# A minibinder against D,D-heptose 1,7-bisphosphate phosphatase

The target was bacterial D,D-heptose 1,7-bisphosphate phosphatase.

Target sequence: MKLPAIFLDRDGVINEKLPEGKYVTKWEEFTFLPGVFEALHRLKNGGFLIIVVTNQRAVAKGLISMKELEKIHRLMVQEIQRNGGDIDGIYVCPHDDSDDCFCRKPKPGLILQAIEDFEKRNILIDVNKSYLIGDSIRDILAGKKVGLSTIKLGSDYCSADYHFDSLLEAVKYILSNAN

Starting binder: MKLPKDKKDKKMLVDLIRLIIELIESNSEEYKKYLKLSPEERSQRLKKYGFKDFMDLGEWVMKNKNSPEIKKYLQ

Predicted starting complex, target first:
Amino acid sequence: MKLPAIFLDRDGVINEKLPEGKYVTKWEEFTFLPGVFEALHRLKNGGFLIIVVTNQRAVAKGLISMKELEKIHRLMVQEIQRNGGDIDGIYVCPHDDSDDCFCRKPKPGLILQAIEDFEKRNILIDVNKSYLIGDSIRDILAGKKVGLSTIKLGSDYCSADYHFDSLLEAVKYILSNAN
Amino acid sequence: MKLPKDKKDKKMLVDLIRLIIELIESNSEEYKKYLKLSPEERSQRLKKYGFKDFMDLGEWVMKNKNSPEIKKYLQ
């Protein structure tokens, strides 16, 4: 079975970004951005796989454990589900730049891992009909390395294929073009 | 890992290594060709050289791509 996918950054796309140098390390610091629940509900109804790919440098810095981060992500998914959406996969890079890993965006490792994992479940991600949505150039470059269409959120322009102010606006565009 | 020296096995491993290097450098053309192979064929190629999955290959390449041994092997 071949399905389109939306690869989402977490910070600045699903939840509010904290000031530079600050990280979401507990659930109380996690705030959903406006329109996210409606956006994810629409994507689910549109038949898209919804896959989170996120750099979480706070783990490398010892500010949160992988177990604590997993708890935050379970609570995040629960709230999304209560509001009619879903998340089909979550992929985390726990490294800092100095770790020289393959998974930290703009490297494509998290996206490639997701594609491979779904294929093992007999689900082929249709890369040509799939998008990466992020709020930073790092996200956009990771998507481009794999050949995904790229959407940048926020006011700053970059080399992304499309630019929108919010996830909901991006989703409306995506769904109007799926027709 | 043990680098194969015979021409056929070397070519297959070199192709996998170059695929990762090119992805890092924002060239997905070899990756797109790789995706035309069946999932079973892709898995078999990775396992032949002791890689569990594509992430395992990628991490190995990141650690080794700049070593004199690998640079010479890719020539």
């Amino acid at each position: 079975m071949k399905l389109p996918a939306i690869f989402l950054d977490r910070d600045g796309v699903i939840n509010e970004k904290l000031p530079e140098g600050k990280y979401v390390t507990k659930w109380e610091e996690f705030t959903f951005l406006p329109g996210v629940f409606e956006a994810l509900h629409r994507l689910k109804n549109g038949g898209f796989l919804i896959i989170v790919v996120t750099n979480q440098r706070a783990v490398a810095k010892g500010l949160i454990s992988m177990k604590e981060l997993e708890k935050i992500h379970r609570l995040m998914v629960q709230e999304i589900q209560r509001n009619g959406g879903d998340i089909d996969g979550i992929y985390v890079c726990p490294h800092d730049d100095s770790d020289d890993c393959f998974c930290r965006k703009p490297k494509p490792g998290l996206i490639l891992q997701a594609i491979e994992d779904f294929e093992k479940r007999n689900i082929l991600i249709d890369v040509n009909k799939s998008y990466l949505i992020g709020d930073s150039i790092r996200d956009i470059l990771a998507g481009k390395k794999v050949g995904l269409s790229t959407i940048k959120l926020g006011s700053d322009y970059c080399s992304a294929d499309y630019h929108f102010d919010s996830l909901l606006e991006a989703v409306k565009y995506i769904l109007s073009n799926a027709n | 890992m043990k680098l194969p020296k015979d021409k056929k096995d070397k070519k297959m491993l070199v192709d996998l290594i170059r695929l990762i290097i090119e992805l890092i450098e924002s060239n997905s053309e070899e990756y797109k060709k790789y995706l035309k192979l069946s999932p079973e064929e892709r898995s078999q190629r990775l396992k032949k050289y002791g890689f569990k999955d594509f992430m395992d290959l990628g991490e190995w390449v990141m650690k080794n791509k700049n070593s004199p041994e690998i640079k010479k092997y890719l020539q």

Every complex described here was modelled, and every binding outcome was a prediction rather than a measurement.

## Binder helix 1 and the target's Leu112 and Phe102

The first design changed the binder's leucine 23 to alanine, and computed binding went down. Leucine had rested against the target's Leu112, whereas alanine made only a backbone hydrogen bond to target Lys145. A methyl group was probably too short to preserve the hydrophobic contact.

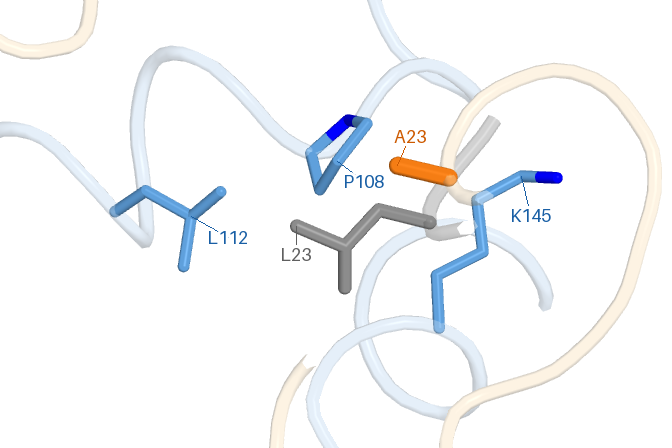
Leucine 23 to alanine near Pro108, Leu112 and Lys145, with the old side chain gray, the new one orange and target residues blue. Here and below, any dashes link polar atoms that lie close in one sampled model; the text counts only contacts that most of the models share.

Changing leucine 23 to arginine was predicted to be severely damaging. The model could no longer place the binder reliably. A positive charge would plausibly be unwelcome against the target's nonpolar Leu112, with Lys107 and Lys145 nearby.

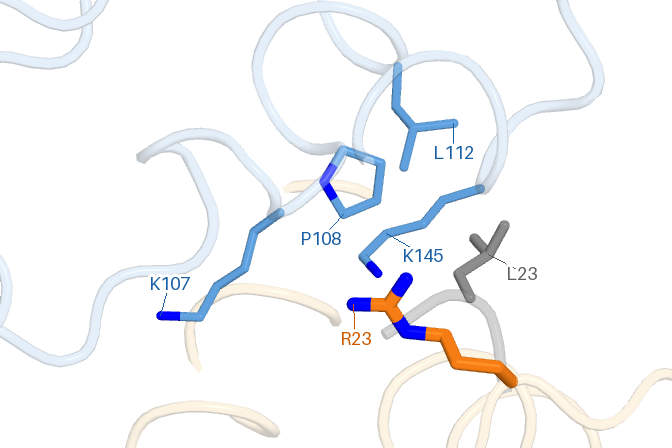
Leucine 23 to arginine, overlaid on the earlier pose beside target Lys107, Leu112 and Lys145.

Isoleucine 24 to tryptophan, together with leucine 46 to proline, made binding far less likely by the model, and left no dependable complex. Isoleucine had lain against target Phe102, while leucine only grazed target Glu116. Tryptophan may have crowded its site, or proline may have disrupted binder helix 3.

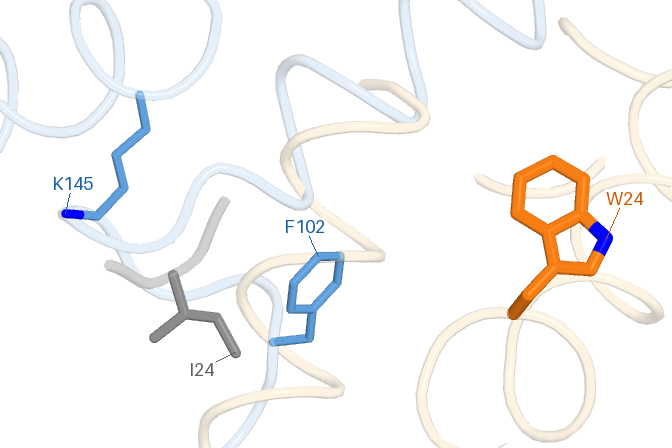
Isoleucine 24 to tryptophan, overlaid on the earlier pose beside target Phe102 and Lys145.

## From the target's Glu119 to its Phe102 loop

With proline 39 changed to tyrosine, the modelled interaction got stronger. Proline, in binder helix 3, had scarcely reached the target's Leu124. Tyrosine lay against target Glu119 and Lys120, probably because its broad ring could cover the carbon stretches of these long, charged side chains. This design became the running best.

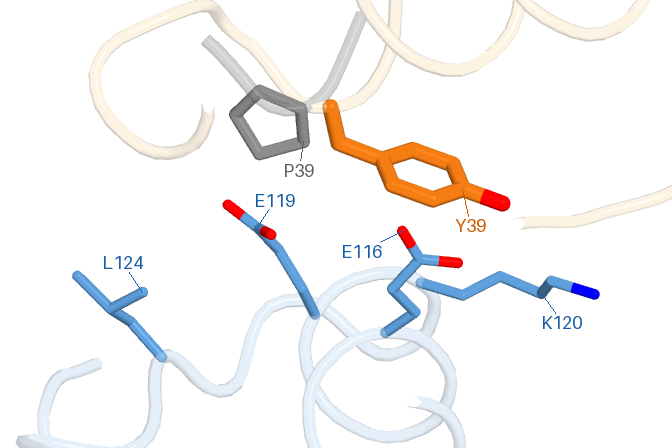
Proline 39 to tyrosine, with target Glu116, Glu119, Lys120 and Leu124.

Leucine 23 to tryptophan was predicted to be tolerated, with little change in binding. The ring kept the contact with target Leu112, reached Pro108 and Lys145, and hydrogen-bonded to the Lys145 backbone. However, binder Ser26 lost its hydrogen bond to Lys145, and binder Tyr31 left Leu112. Gains and losses may have cancelled, and the running best kept leucine.

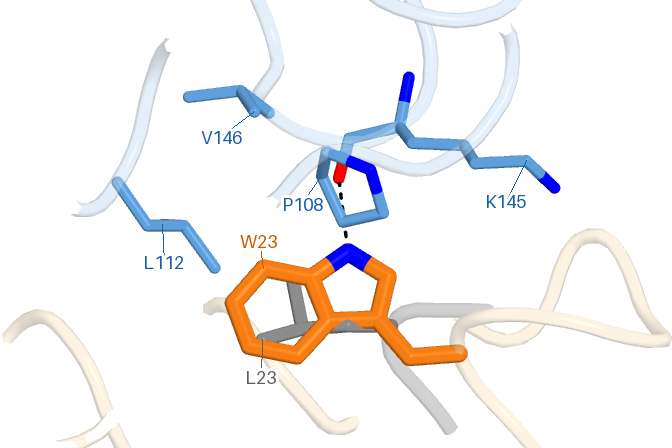
Leucine 23 to tryptophan, with target Pro108, Leu112, Lys145 and Val146.

Computed binding fell sharply with isoleucine 24 to glutamate plus arginine 42 to glutamine, and the binder's position became uncertain. The pair put a charge where isoleucine had met target Phe102, and removed the charge behind a salt bridge from binder helix 3 to target Glu119. Either could have been costly.

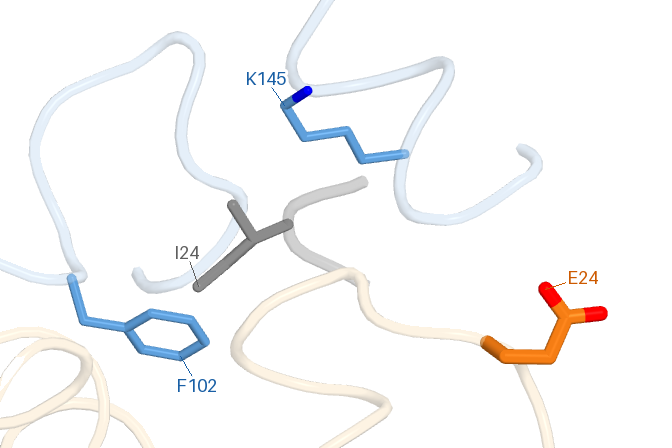
Isoleucine 24 to glutamate, overlaid on the earlier pose beside target Phe102 and Lys145.

Isoleucine 24 to leucine with glutamate 59 to leucine was predicted to be advantageous. Leu24 stayed against target Phe102 but lost the backbone hydrogen bond to Lys145. In binder helix 4, Leu59 kept glutamate's contact with target Cys101 but gave up Phe102, including a hydrogen bond to its backbone. Binder Lys32 gained a hydrogen bond to target Asn128. Removing a negative charge near target Asp100 may have helped, though neither replacement was tried alone. Both entered the running best.

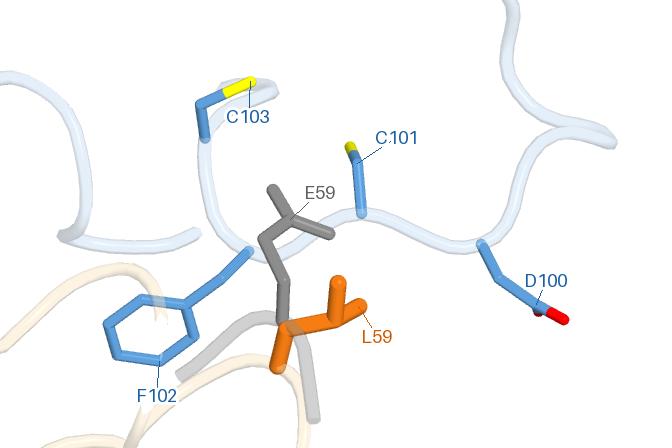
Glutamate 59 to leucine, with target Asp100, Cys101, Phe102 and Cys103.

## Around the target's Lys145 and Val146

Serine 28 to aspartate with arginine 42 to phenylalanine made the modelled interaction much weaker, and no convincing arrangement emerged. Serine, in binder helix 2, had sat against target Val146, a poor partner for a charge. Phenylalanine also could not replace the salt bridge to target Glu119, so the cause remained ambiguous.

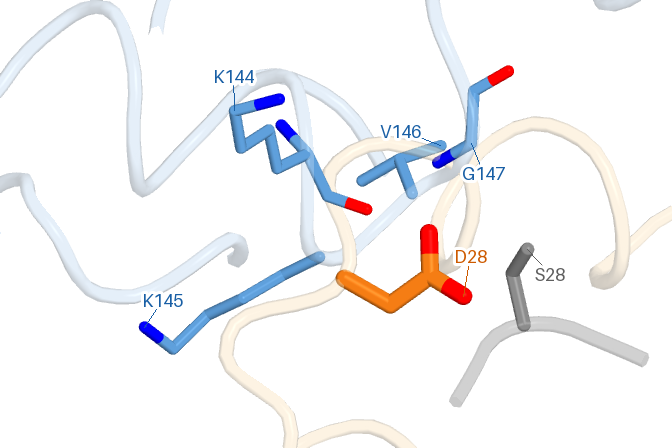
Serine 28 to aspartate, overlaid on the earlier pose beside target Lys144, Lys145 and Val146.

Serine 28 to arginine, on its own, sent computed binding steeply down. Arginine extended serine's contact with target Val146 to Lys145 and Gly147, but binder Tyr31 lost its hold on target Ile115 and Val146. The long side chain may have disturbed this packing while bringing positive charge close to the target's lysines.

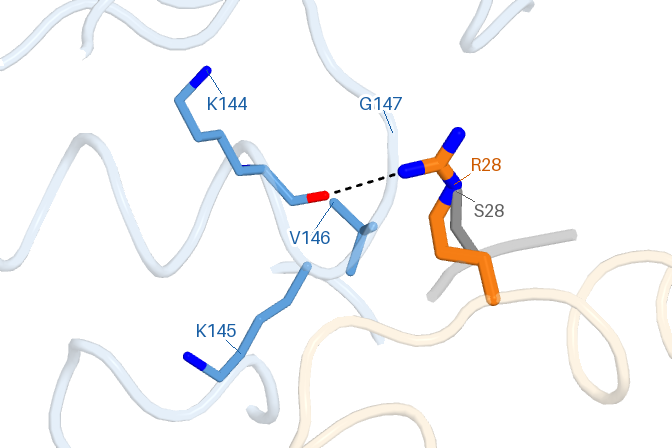
Serine 28 to arginine, with target Lys144, Lys145, Val146 and Gly147.

The design combining leucine 23 to glutamine and lysine 32 to histidine was much less likely to bind, by the model. Glutamine still touched target Leu112 and hydrogen-bonded to the Lys145 backbone. Histidine traded lysine's bond with target Asn128 for contact with Val127 and a bond to the Val146 backbone. The new bonds may not have repaid burying polar groups, but the two effects could not be separated.

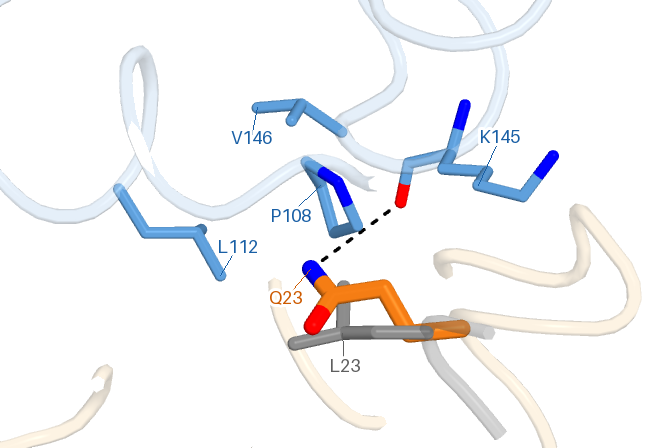
Leucine 23 to glutamine, with target Pro108, Leu112, Lys145 and Val146.

Leucine 24 to methionine with leucine 35 to tyrosine was predicted to be highly damaging. Methionine added target Pro108 and Lys145 to the Phe102 contact, and tyrosine, in binder helix 2, pressed against target Ile115, which leucine had only brushed. Meanwhile, binder Leu23 lost target Leu112, Tyr31 lost Val146 and Met62 lost Lys107. The added bulk may have displaced established contacts.

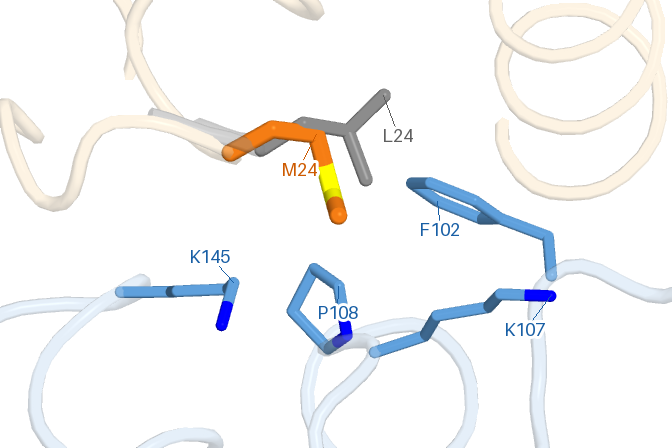
Leucine 24 to methionine, with target Phe102, Lys107, Pro108 and Lys145.

## The target's Glu116, Glu119 and Phe102 patch

Leucine 46 to phenylalanine left computed binding essentially unchanged. Leucine had hardly touched target Glu116, and phenylalanine found no lasting partner. Binder Arg42 gained a salt bridge to Glu116 while binder Phe54 lost its backbone hydrogen bond there. Position 46 seemed peripheral, and the replacement was not kept.

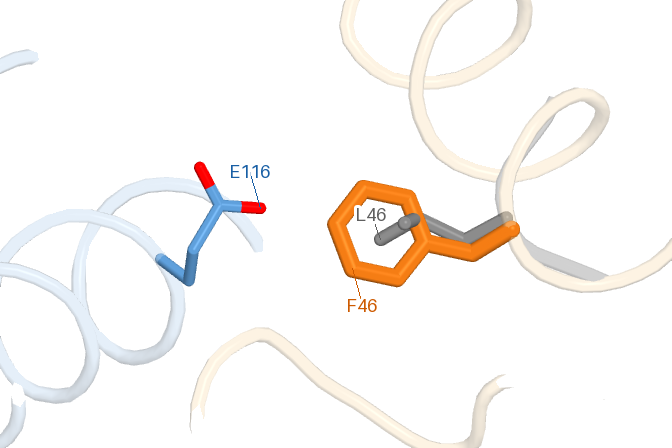
Leucine 46 to phenylalanine, with target Glu116.

The modelled interaction got far weaker with arginine 42 to tyrosine, and the binder had no reliable placement. This single replacement removed the salt bridge to target Glu119. Together with the earlier designs carrying glutamine or phenylalanine here, it suggested that arginine's positive charge was important.

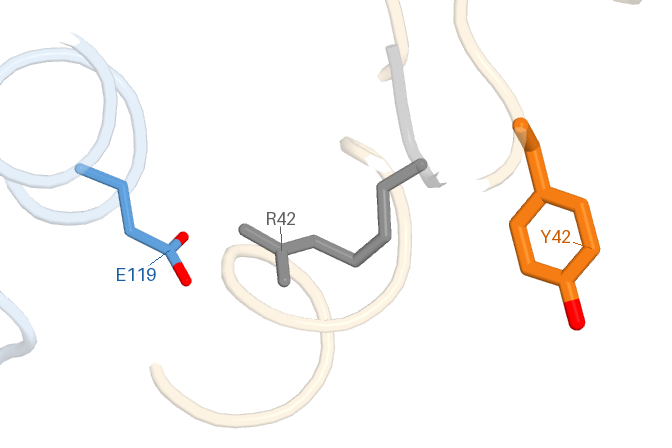
Arginine 42 to tyrosine, overlaid on the earlier pose beside target Glu119.

Methionine 62 to tyrosine and lysine 63 to tyrosine, both in binder helix 4, together lowered computed binding greatly. Methionine had touched target Cys101, Phe102 and Lys107, but Tyr62 retained only Lys107. Tyr63 hydrogen-bonded to target Asp100, which lysine had merely skimmed. Lost hydrophobic packing or the lost positive charge could have outweighed that bond.

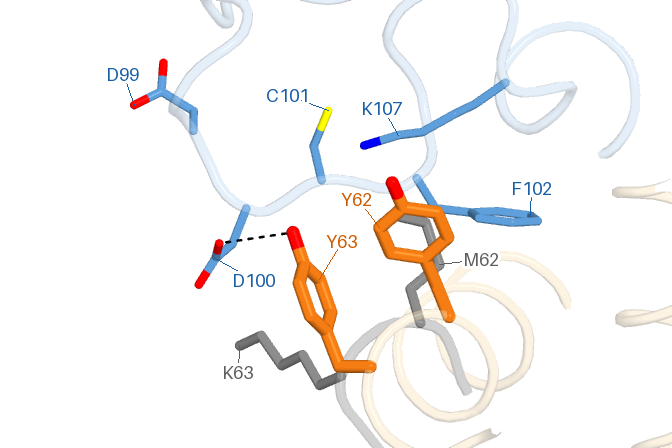
Methionine 62 and lysine 63 each to tyrosine, with target Asp100, Cys101, Phe102 and Lys107.

Arginine 42 to tyrosine with methionine 62 to tryptophan was also predicted to be severely damaging, and gave no trustworthy complex. Tyr42 had done similar harm alone, so this design revealed little about whether tryptophan could replace methionine against target Phe102.

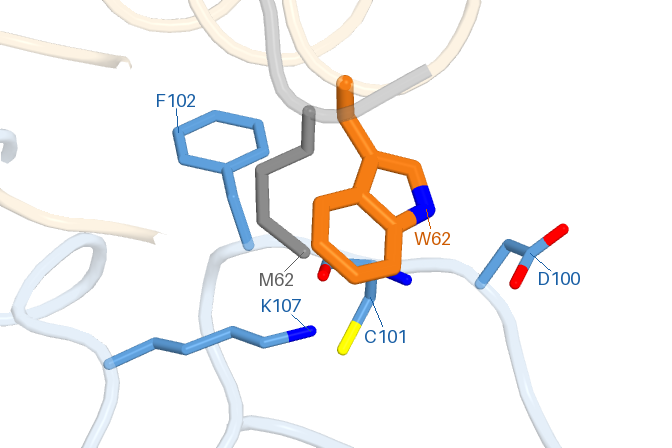
Methionine 62 to tryptophan, overlaid on the earlier pose beside target Cys101, Phe102 and Lys107.

Computed binding went up with leucine 24 to methionine and phenylalanine 54 to leucine. Methionine again spanned target Phe102, Pro108 and Lys145, but this time binder Leu23 and Tyr31 kept their contacts. Leu54, in helix 4, stayed on target Leu112 and leaned against Glu116, where phenylalanine had made a backbone hydrogen bond. Binder Leu59 and Lys63 both reached target Asp100. The contrast with the earlier Met24 design suggested that the accompanying replacement mattered, although neither was isolated. Both were kept.

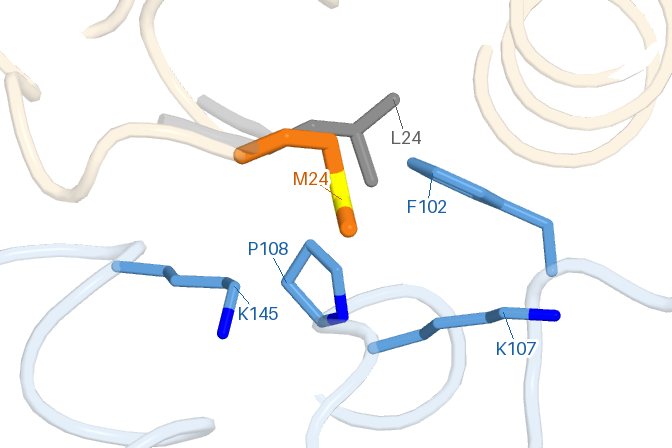
Leucine 24 to methionine, with target Phe102, Lys107, Pro108 and Lys145.

## The whole interface

That design was the best overall. It carried Met24, Tyr39, Leu54 and Leu59, and was predicted to bind far better than the starting binder, with a confidently modelled interface.

Final binder: MKLPKDKKDKKMLVDLIRLIIELMESNSEEYKKYLKLSYEERSQRLKKYGFKDLMDLGLWVMKNKNSPEIKKYLQ

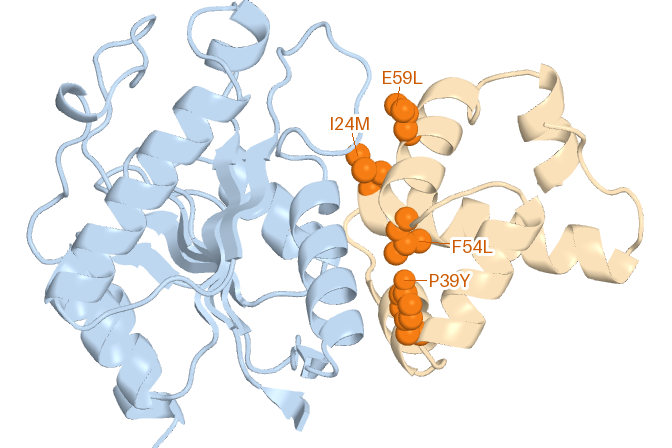
The final complex, with the target pale blue, the binder pale orange and side chains that differ from the start as orange spheres.

The predictions favored hydrophobic coverage of two target residues. Phe102 was met by binder Ile20, Met24, Met55 and Met62, and Leu112 by Leu23, Tyr31 and Leu54. Position 23 seemed to need a sizeable nonpolar side chain, with leucine or tryptophan acceptable. Around this core, the model favored arginine at 42 for target Glu119, tyrosine at 39 across Glu119 and Lys120, and a small serine at 28 beside Val146. Leucine at 59, near target Cys101, helped only as far as a paired replacement could show.

The predictions argued against alanine or arginine at 23, arginine at 28 and loss of the charge at 42, and less certainly against aromatic rings at 24, 35 and 62. Extra contacts tended to bring no predicted benefit when they came at the expense of existing hydrophobic packing.